A phenylalanine on a strand of DinB, the damage-inducible protein from Bacillaceae, is the landmark of this target's binding site. Its ring lies between an arginine and a tyrosine in the sequence, and the site extends from there across loops and a histidine-rich helix.

Target sequence: MSKIEEIHEGWLRHRLVLQELLETIDNNHINFKPWEGAYSMGSLAVHIATSTDMFVKSVKNGVFTPPAANQFETMEDVRDIVQRLTEVTKEELGSLSHSQLLEKIEINRFYVPGSLWISNAADHEIHHKGQLFTYARMVGVEKVPFFIKQPSKKQ

Starting binder, an 80-residue helical miniprotein: MELSYKERFDQYFDAAAGLANELLEAKENGADEDVIESIKKALIKVMVALHSEMEPYIASDDELSDDYYLLSMMVGRILR

Backbone model:
């Protein structure tokens, strides 16, 4: 299995759990913040999906591609945004070529190979998903999914 | 003239990113070990100063924390 295929599988196993977690969060918690300067529940969830999209799209394009605006009012909107961006990232991440991963791209003043940006995106998403699990617990969700998708024995 | 904490963070970010880019290029071009070590030491000093001065602001502001995460993780990858 190639390195990009391993990253794709690992990313998707985490992203599927993110989608499951978001199903457990009622709309009345969308503006929850654990402290004044924190991301809100809705903003954190959207940030995860849009940040990964920005990194993957920038590597695919060979140039910084700023994230599109994603406005939301409800947790259903948040879930829809995350679902849509999951399908986009699945396709775009799976389509990256070896040369795109080797090419240096400037994002936020760093000029480094695309592969480092993809690794950074994967780590960043896992970090924030961990935060979102804590948010869910703080607002009273009792049953959260396991933090990574379990392998299936069925074929 | 006083700089806001966000402007001070940005100055540290610029310095760290510049040194990190220089380090990566030096490694790729096969520079002498003492040149590579000198850049590493400068980069580490900047990261230590950034953390020491900015930690309270980073801890309380998620947008700043997110920028710090990007910086810190990328620097760590390049230092290796």
């Amino acid at each position: 299995m190639s390195k990009i295929e391993e990253i794709h599988e690992g990313w998707l196993r985490h992203r599927l759990v993110l989608q499951e977690l978001l199903e457990t969060i009622d709309n009345n918690h969308i503006n929850f913040k654990p402290w004044e300067g924190a991301y809100s529940m809705g903003s954190l969830a959207v940030h995860i999906a849009t940040s990964t999209d920005m990194f993957v799209k920038s590597v695919k394009n060979g140039v910084f591609t700023p994230p599109a605006a994603n406005q939301f009012e409800t947790m259903e909107d948040v879930r829809d945004i995350v679902q849509r961006l999951t399908e986009v990232t699945k396709e775009e991440l799976g389509s990256l070529s070896h040369s795109q991963l080797l090419e240096k791209i400037e994002i936020n003043r760093f000029y480094v190979p695309g592969s480092l940006w993809i690794s950074n995106a994967a780590d960043h998403e896992i970090h924030h998903k961990g935060q979102l699990f804590t948010y869910a617990r703080m607002v009273g969700v009792e049953k959260v999914p396991f933090f990574i998708k379990q392998p299936s024995k069925k074929q | 003239m006083e700089l806001s904490y966000k402007e001070r963070f940005d100055q540290y970010f610029d310095a760290a990113a510049g040194l990190a880019n220089e380090l990566l290029e030096a490694k790729e071009n096969g520079a002498d070990e003492d040149v590579i070590e000198s850049i590493k030491k400068a980069l580490i000093k900047v990261m230590v100063a950034l953390h020491s001065e900015m930690e309270p602001y980073i801890a309380s502001d998620d947008e700043l924390s997110d920028d710090y995460y990007l910086l810190s993780m990328m620097v760590g990858r390049i230092l290796r």

Every structure and outcome here is computed, so all that follows about binding is prediction, not measurement.

That phenylalanine is the target's F110, and the binder's first and third helices both lie against it. The first also pairs acidic side chains with the target's R109 and K104, while the third runs from the target's Y39 loop past H124 and D123. Each candidate is made from the incumbent, the best design so far, and compared with it. Substituted positions are always the binder's.

The first candidate combines A to D at position 20, S to Q at 60 and D to E at 62, and is predicted to impair binding. The binder's E62 adds contacts with the target's W35 and Q131 but loses the hydrogen bond D62 makes to the Y39 backbone, and Q60 gains a backbone hydrogen bond to W35. Position 20 now holds a charge against the target's F110, a plausible cost, though no substitution is isolated.

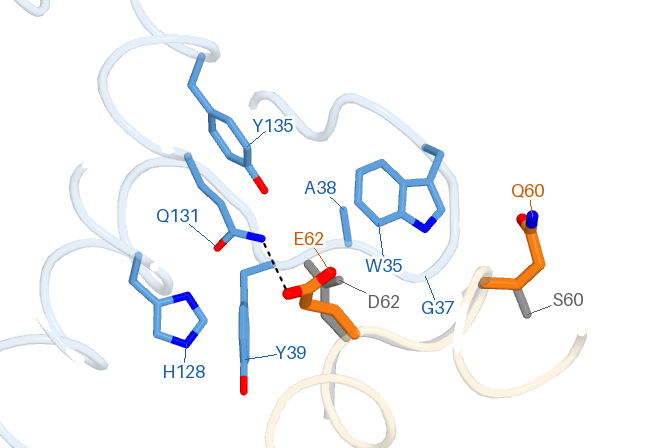
D to E at 62 and S to Q at 60 near the target's W35, Y39 and Q131, with old side chains gray, new ones orange and target residues blue. These views use one predicted model apiece and draw its polar contacts as dashes; the text counts only contacts that most of the models share.

I to E at position 78, on the third helix, gives a large predicted loss. Isoleucine rests against the target's F110, whereas glutamate finds no lasting partner, and the binder's V75 and M74 lose hydrophobic contacts too. A charge here probably unsettles the surrounding nonpolar patch.

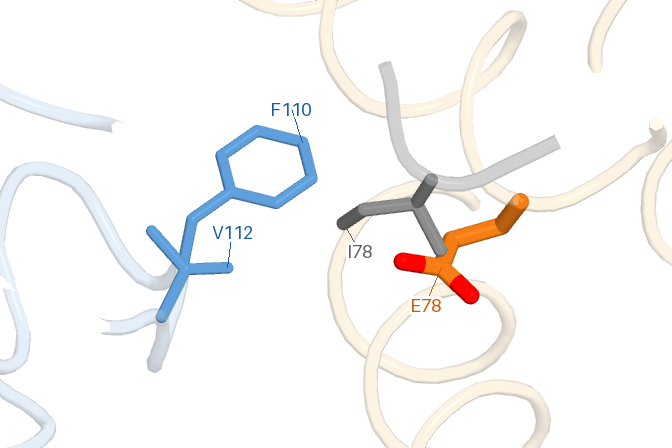
I to E at 78, with the target's F110 and V112.

A to M at position 20, E to Y at 63 and M to Y at 74 together are predicted to impair binding severely. The complex cannot be modelled reliably, so the new contacts are unknown. In the incumbent, positions 20 and 74 both meet the target's F110 and 63 meets Y39; crowding by larger side chains is one possibility.

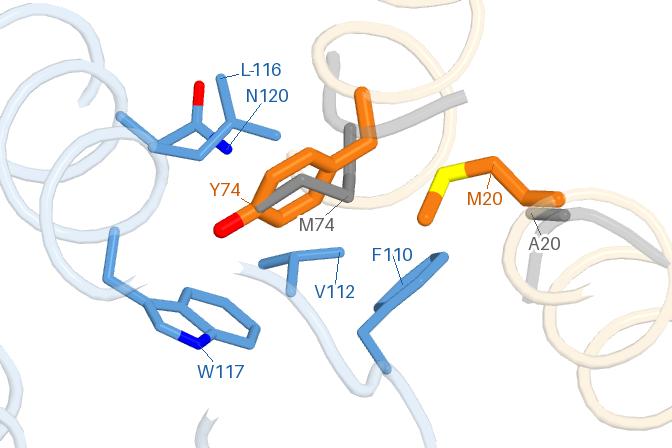
M to Y at 74 and A to M at 20, with the target's F110, V112 and W117.

With A to W at position 17, S to M at 60 and L to V at 71, the predicted loss is large. Again no dependable placement emerges. The binder's A17 sits against the target's R109 and F110, where tryptophan may not fit, but the other substitutions could contribute.

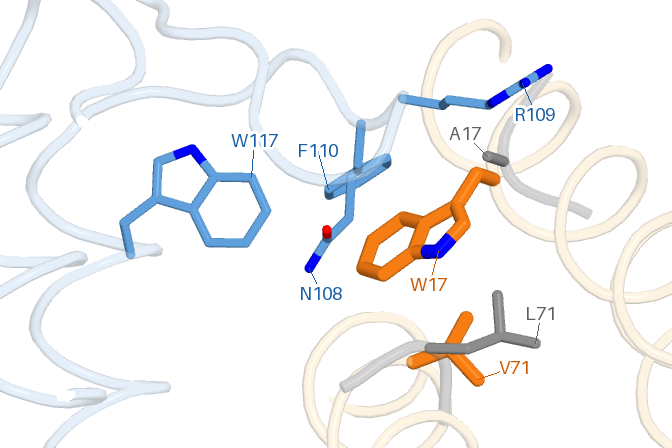
A to W at 17 and L to V at 71, with the target's R109 and F110.

Y to K at position 69, in the third helix, is predicted to impair binding greatly. Tyrosine lies across the target's D123, H124 and H127 and hydrogen-bonds to the D123 backbone. Lysine reaches only H127, so its hydrogen bond there seems a poor exchange for a broad ring.

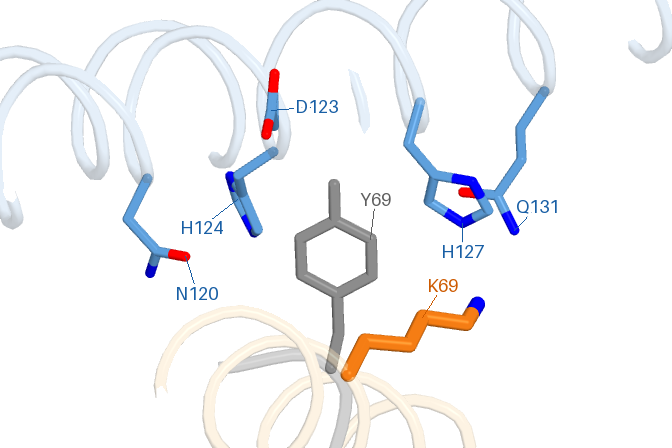
Y to K at 69, with the target's D123, H124 and H127.

Y to F at position 69 is predicted to improve binding, and this candidate becomes the incumbent. Phenylalanine covers the same target residues without the hydrogen bond. The ring appears to be what counts, and the hydroxyl may not repay the cost of shedding its water.

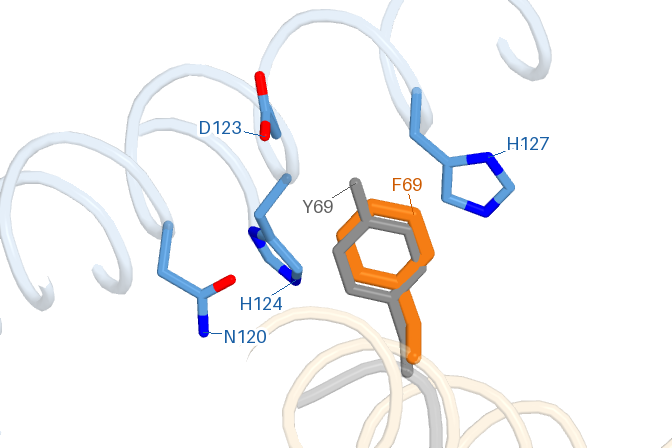
Y to F at 69, with the target's D123, H124 and H127.

D to E at position 14, on the first helix, leaves predicted binding about the same. Either acid forms a salt bridge with the target's R109, whose flexible side chain can presumably accommodate both lengths. The incumbent stays.

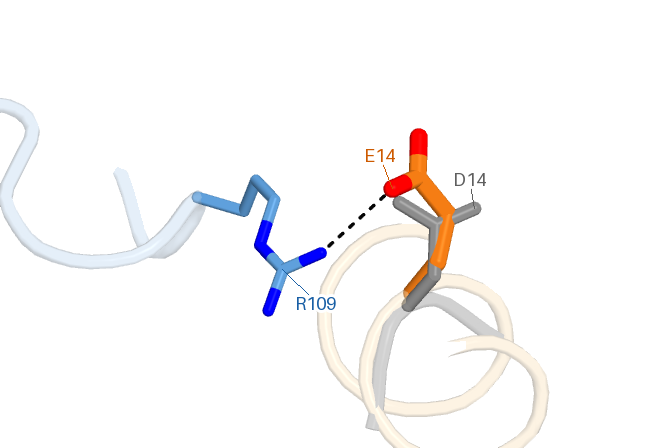
D to E at 14, with the target's R109.

E to M at position 28 makes no appreciable predicted difference. The salt bridge with the target's K104 gives way to simple packing on that lysine, suggesting that this charge pair adds little that packing cannot replace.

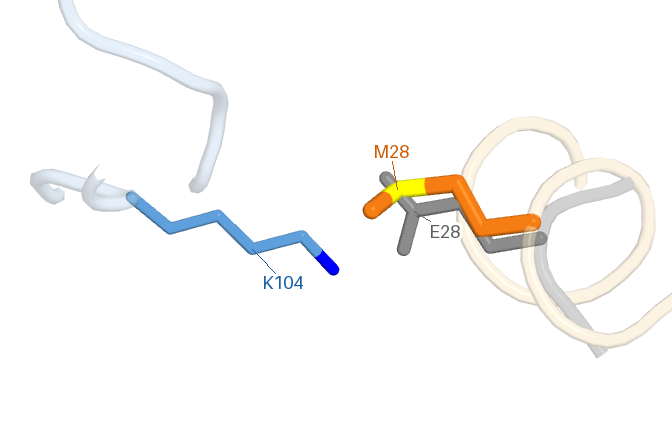
E to M at 28, with the target's K104.

E to D at position 28 is also predicted to be neutral. The shorter acid still pairs with the target's K104. The position looks tolerant, and the incumbent keeps its glutamate.

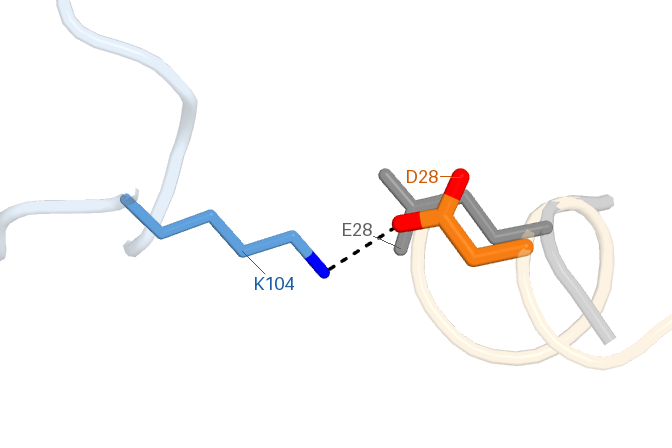
E to D at 28, with the target's K104.

L to Y at position 24, S to K at 60 and M to I at 74 leave predicted binding roughly level, and none is kept. Position 24 shifts from the target's V112 to K104 and P113, while 60 retains the backbone hydrogen bond to W35 seen in the incumbent. Isoleucine at 74 gives up V112 and N120 but holds the target's hydrophobic F110, L116 and W117. Small gains and losses could be cancelling.

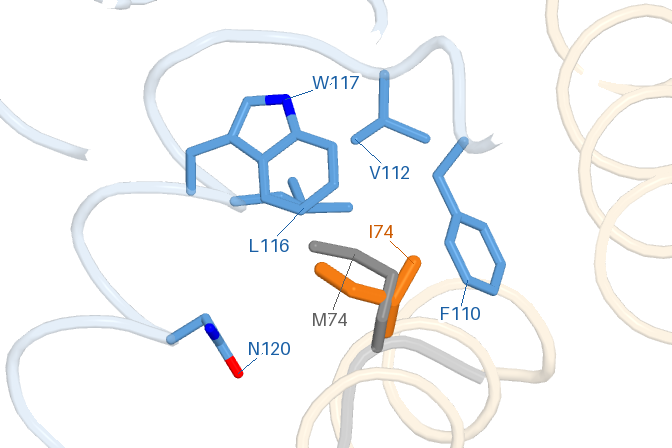
M to I at 74, with the target's F110, V112, L116, W117 and N120.

D to E at position 10, N to D at 21 and F to L at 69 bring a large predicted loss. The salt bridge from 10 to the target's R109 survives. Aspartate at 21, lacking asparagine's hydrogen-bond donor, loses the bond to the R109 backbone along with packing on F110 and Y111. Leucine at 69 slides from the target's D123 toward H128. Either of these last two changes could be responsible.

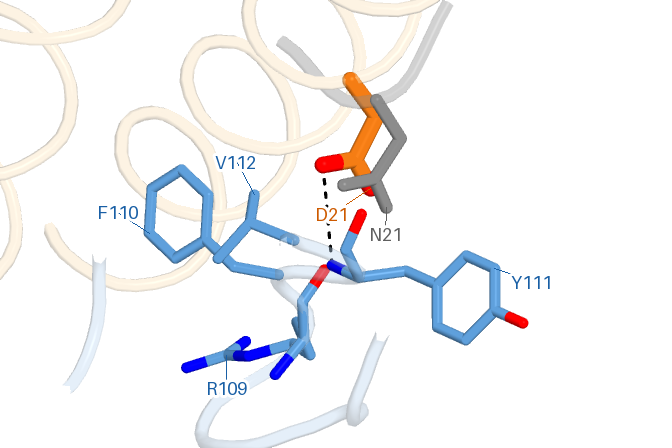
N to D at 21, with the target's R109, F110 and Y111.

S to K at position 60 alone, on the second helix, has little predicted effect. The backbone hydrogen bond to the target's W35 persists, as one might expect of a main-chain contact.

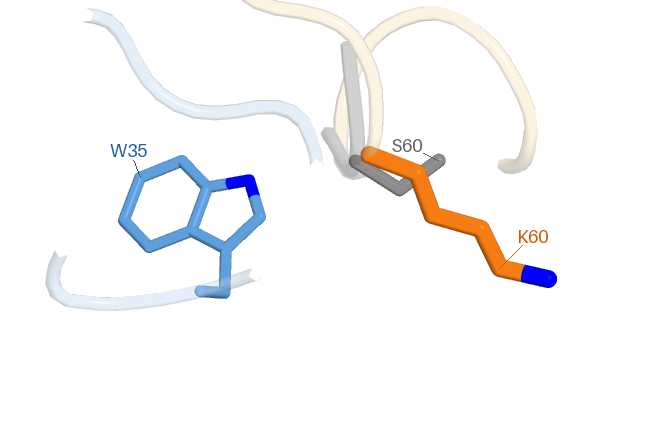
S to K at 60, with the target's W35.

S to R at position 60, L to Q at 71 and V to T at 75 are predicted to impair binding sharply. No trustworthy complex is obtained. Polar groups replace two hydrophobic side chains that touch the target's F110, which may matter, but the cause cannot be assigned.

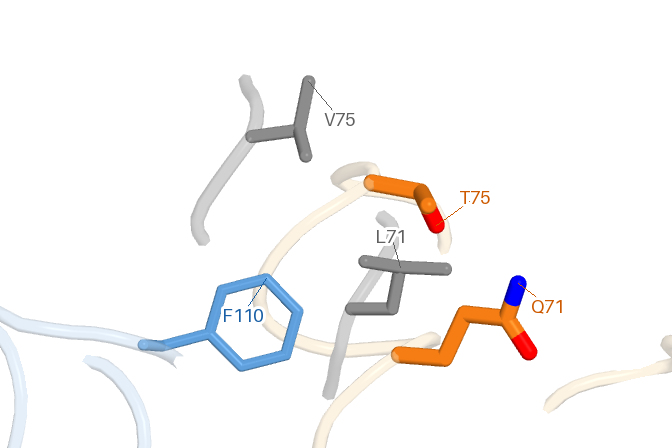
L to Q at 71 and V to T at 75, with the target's F110.

F to N at position 69 produces a predicted loss. Asparagine hydrogen-bonds to the target's H127 but abandons the ring's packing on D123, H124 and H127. As with lysine, a polar link apparently cannot replace an aromatic face.

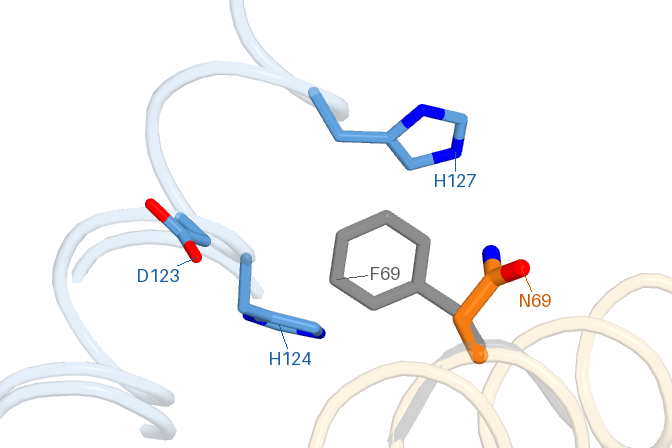
F to N at 69, with the target's D123, H124 and H127.

M to N at position 73, a helical turn further on, yields a predicted gain and is carried forward. Methionine merely leans on the target's D123, whereas asparagine hydrogen-bonds to both N120 and D123. An amide that donates and accepts likely suits this polar spot, even though the binder's R77 loses its bond to the target's S119 backbone.

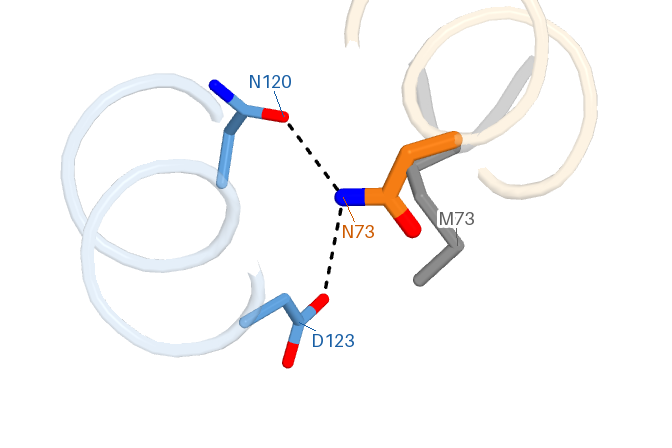
M to N at 73, with the target's N120 and D123.

L to A at position 71 leaves predicted binding essentially unchanged, so the incumbent stands. Alanine still touches the target's F110, although the binder's I78 no longer does. Neither leucine's bulk nor that I78 contact seems essential, which points to the added charge as the trouble with glutamate at 78.

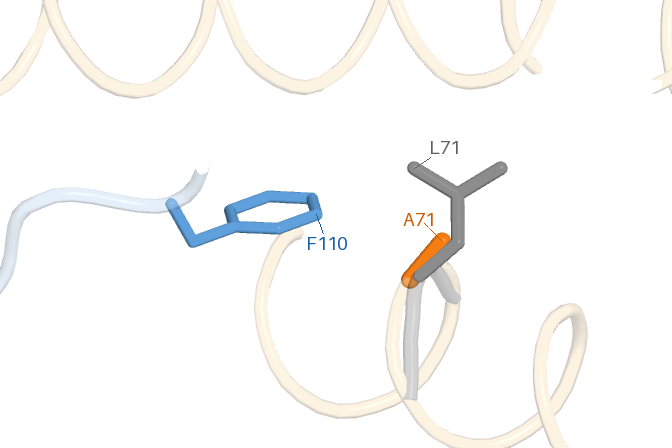
L to A at 71, with the target's F110.

S to K at position 60, now in the incumbent carrying N73, again comes out even in the prediction. This time the hydrogen bond to the target's W35 fades to a glancing contact with W35 and G37, at no evident cost.

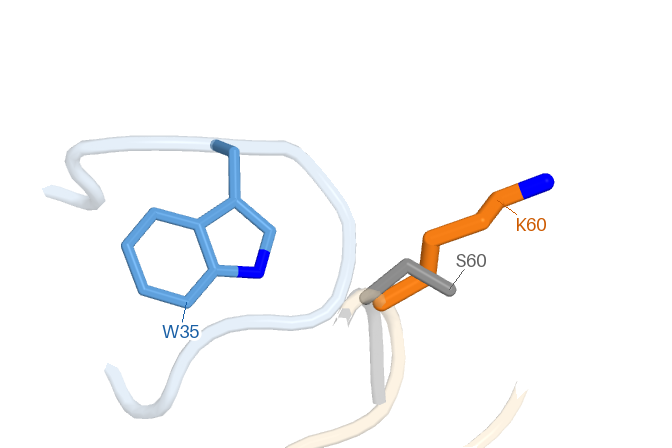
S to K at 60, with the target's W35.

L to A at position 71, V to S at 75 and R to K at 77 are together predicted to improve binding, and all enter the incumbent. Alanine stays against the target's F110, while serine only grazes it. Lysine keeps arginine's salt bridge to the target's D123, adds a hydrogen bond to S119 and lies along L116, S119 and N120. That closer fit is an attractive explanation, and alanine alone is neutral, but no candidate separates 75 from 77.

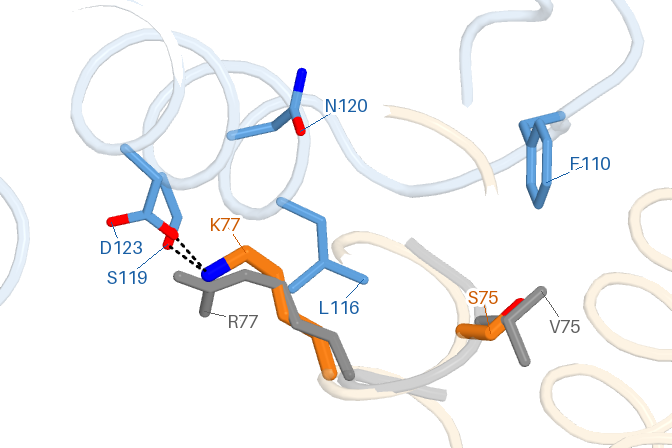
R to K at 77 and V to S at 75, with the target's F110, L116, S119, N120 and D123.

N to L at position 21 is predicted to impair binding and is not kept. Asparagine hydrogen-bonds to the backbone of the target's R109 and Y111 and touches F110; leucine only packs against K104 and Y111. The strand's backbone probably needs a polar partner.

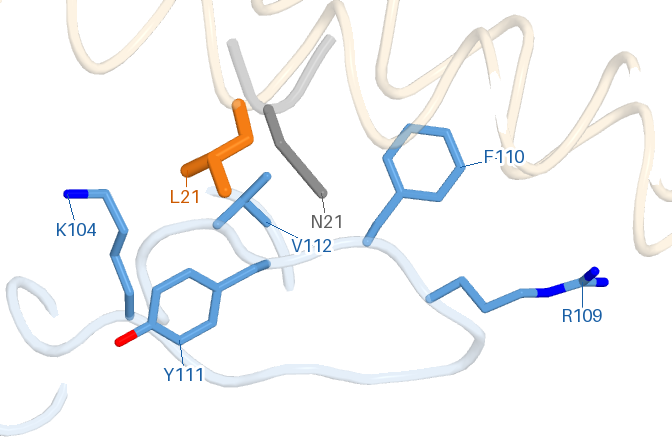
N to L at 21, with the target's K104, R109, F110 and Y111.

The best design overall is the incumbent carrying F69, A71, N73, S75 and K77, all on the binder's third helix. It shows a large predicted gain over the start, with a confidently modelled interface.

Final sequence: MELSYKERFDQYFDAAAGLANELLEAKENGADEDVIESIKKALIKVMVALHSEMEPYIASDDELSDDYFLASNMSGKILR

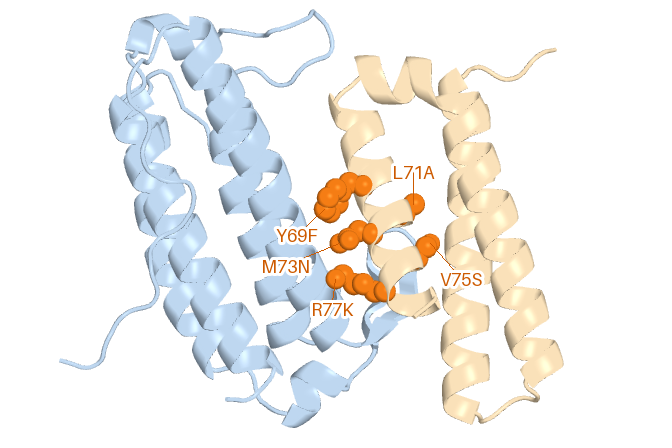
The final complex, with the target pale blue, the binder pale orange and the side chains that differ from the start as orange spheres.

Against this target, the predictions favor a nonpolar surround for F110, supplied by the binder's F13, A17, A20, L70, A71 and M74, with M74 also reaching the target's L116 and W117. They favor asparagine at 21 for the strand backbone, phenylalanine at 69 over the target's H124 and H127, and asparagine at 73 for N120 and D123. Lysine at 77 fits the same polar patch, though it is tested only in combination.

Acids at 10 and 14 pair with the target's R109, the binder's D62 holds the Y39 loop, and its D66 hydrogen-bonds to the target's H47, H124 and H128, although D66 is never varied. Positions 28 and 60 appear forgiving. The predictions argue against an acid at 78, a non-aromatic side chain at 69 and leucine at 21 and, less certainly, against bulky or charged additions around the target's F110.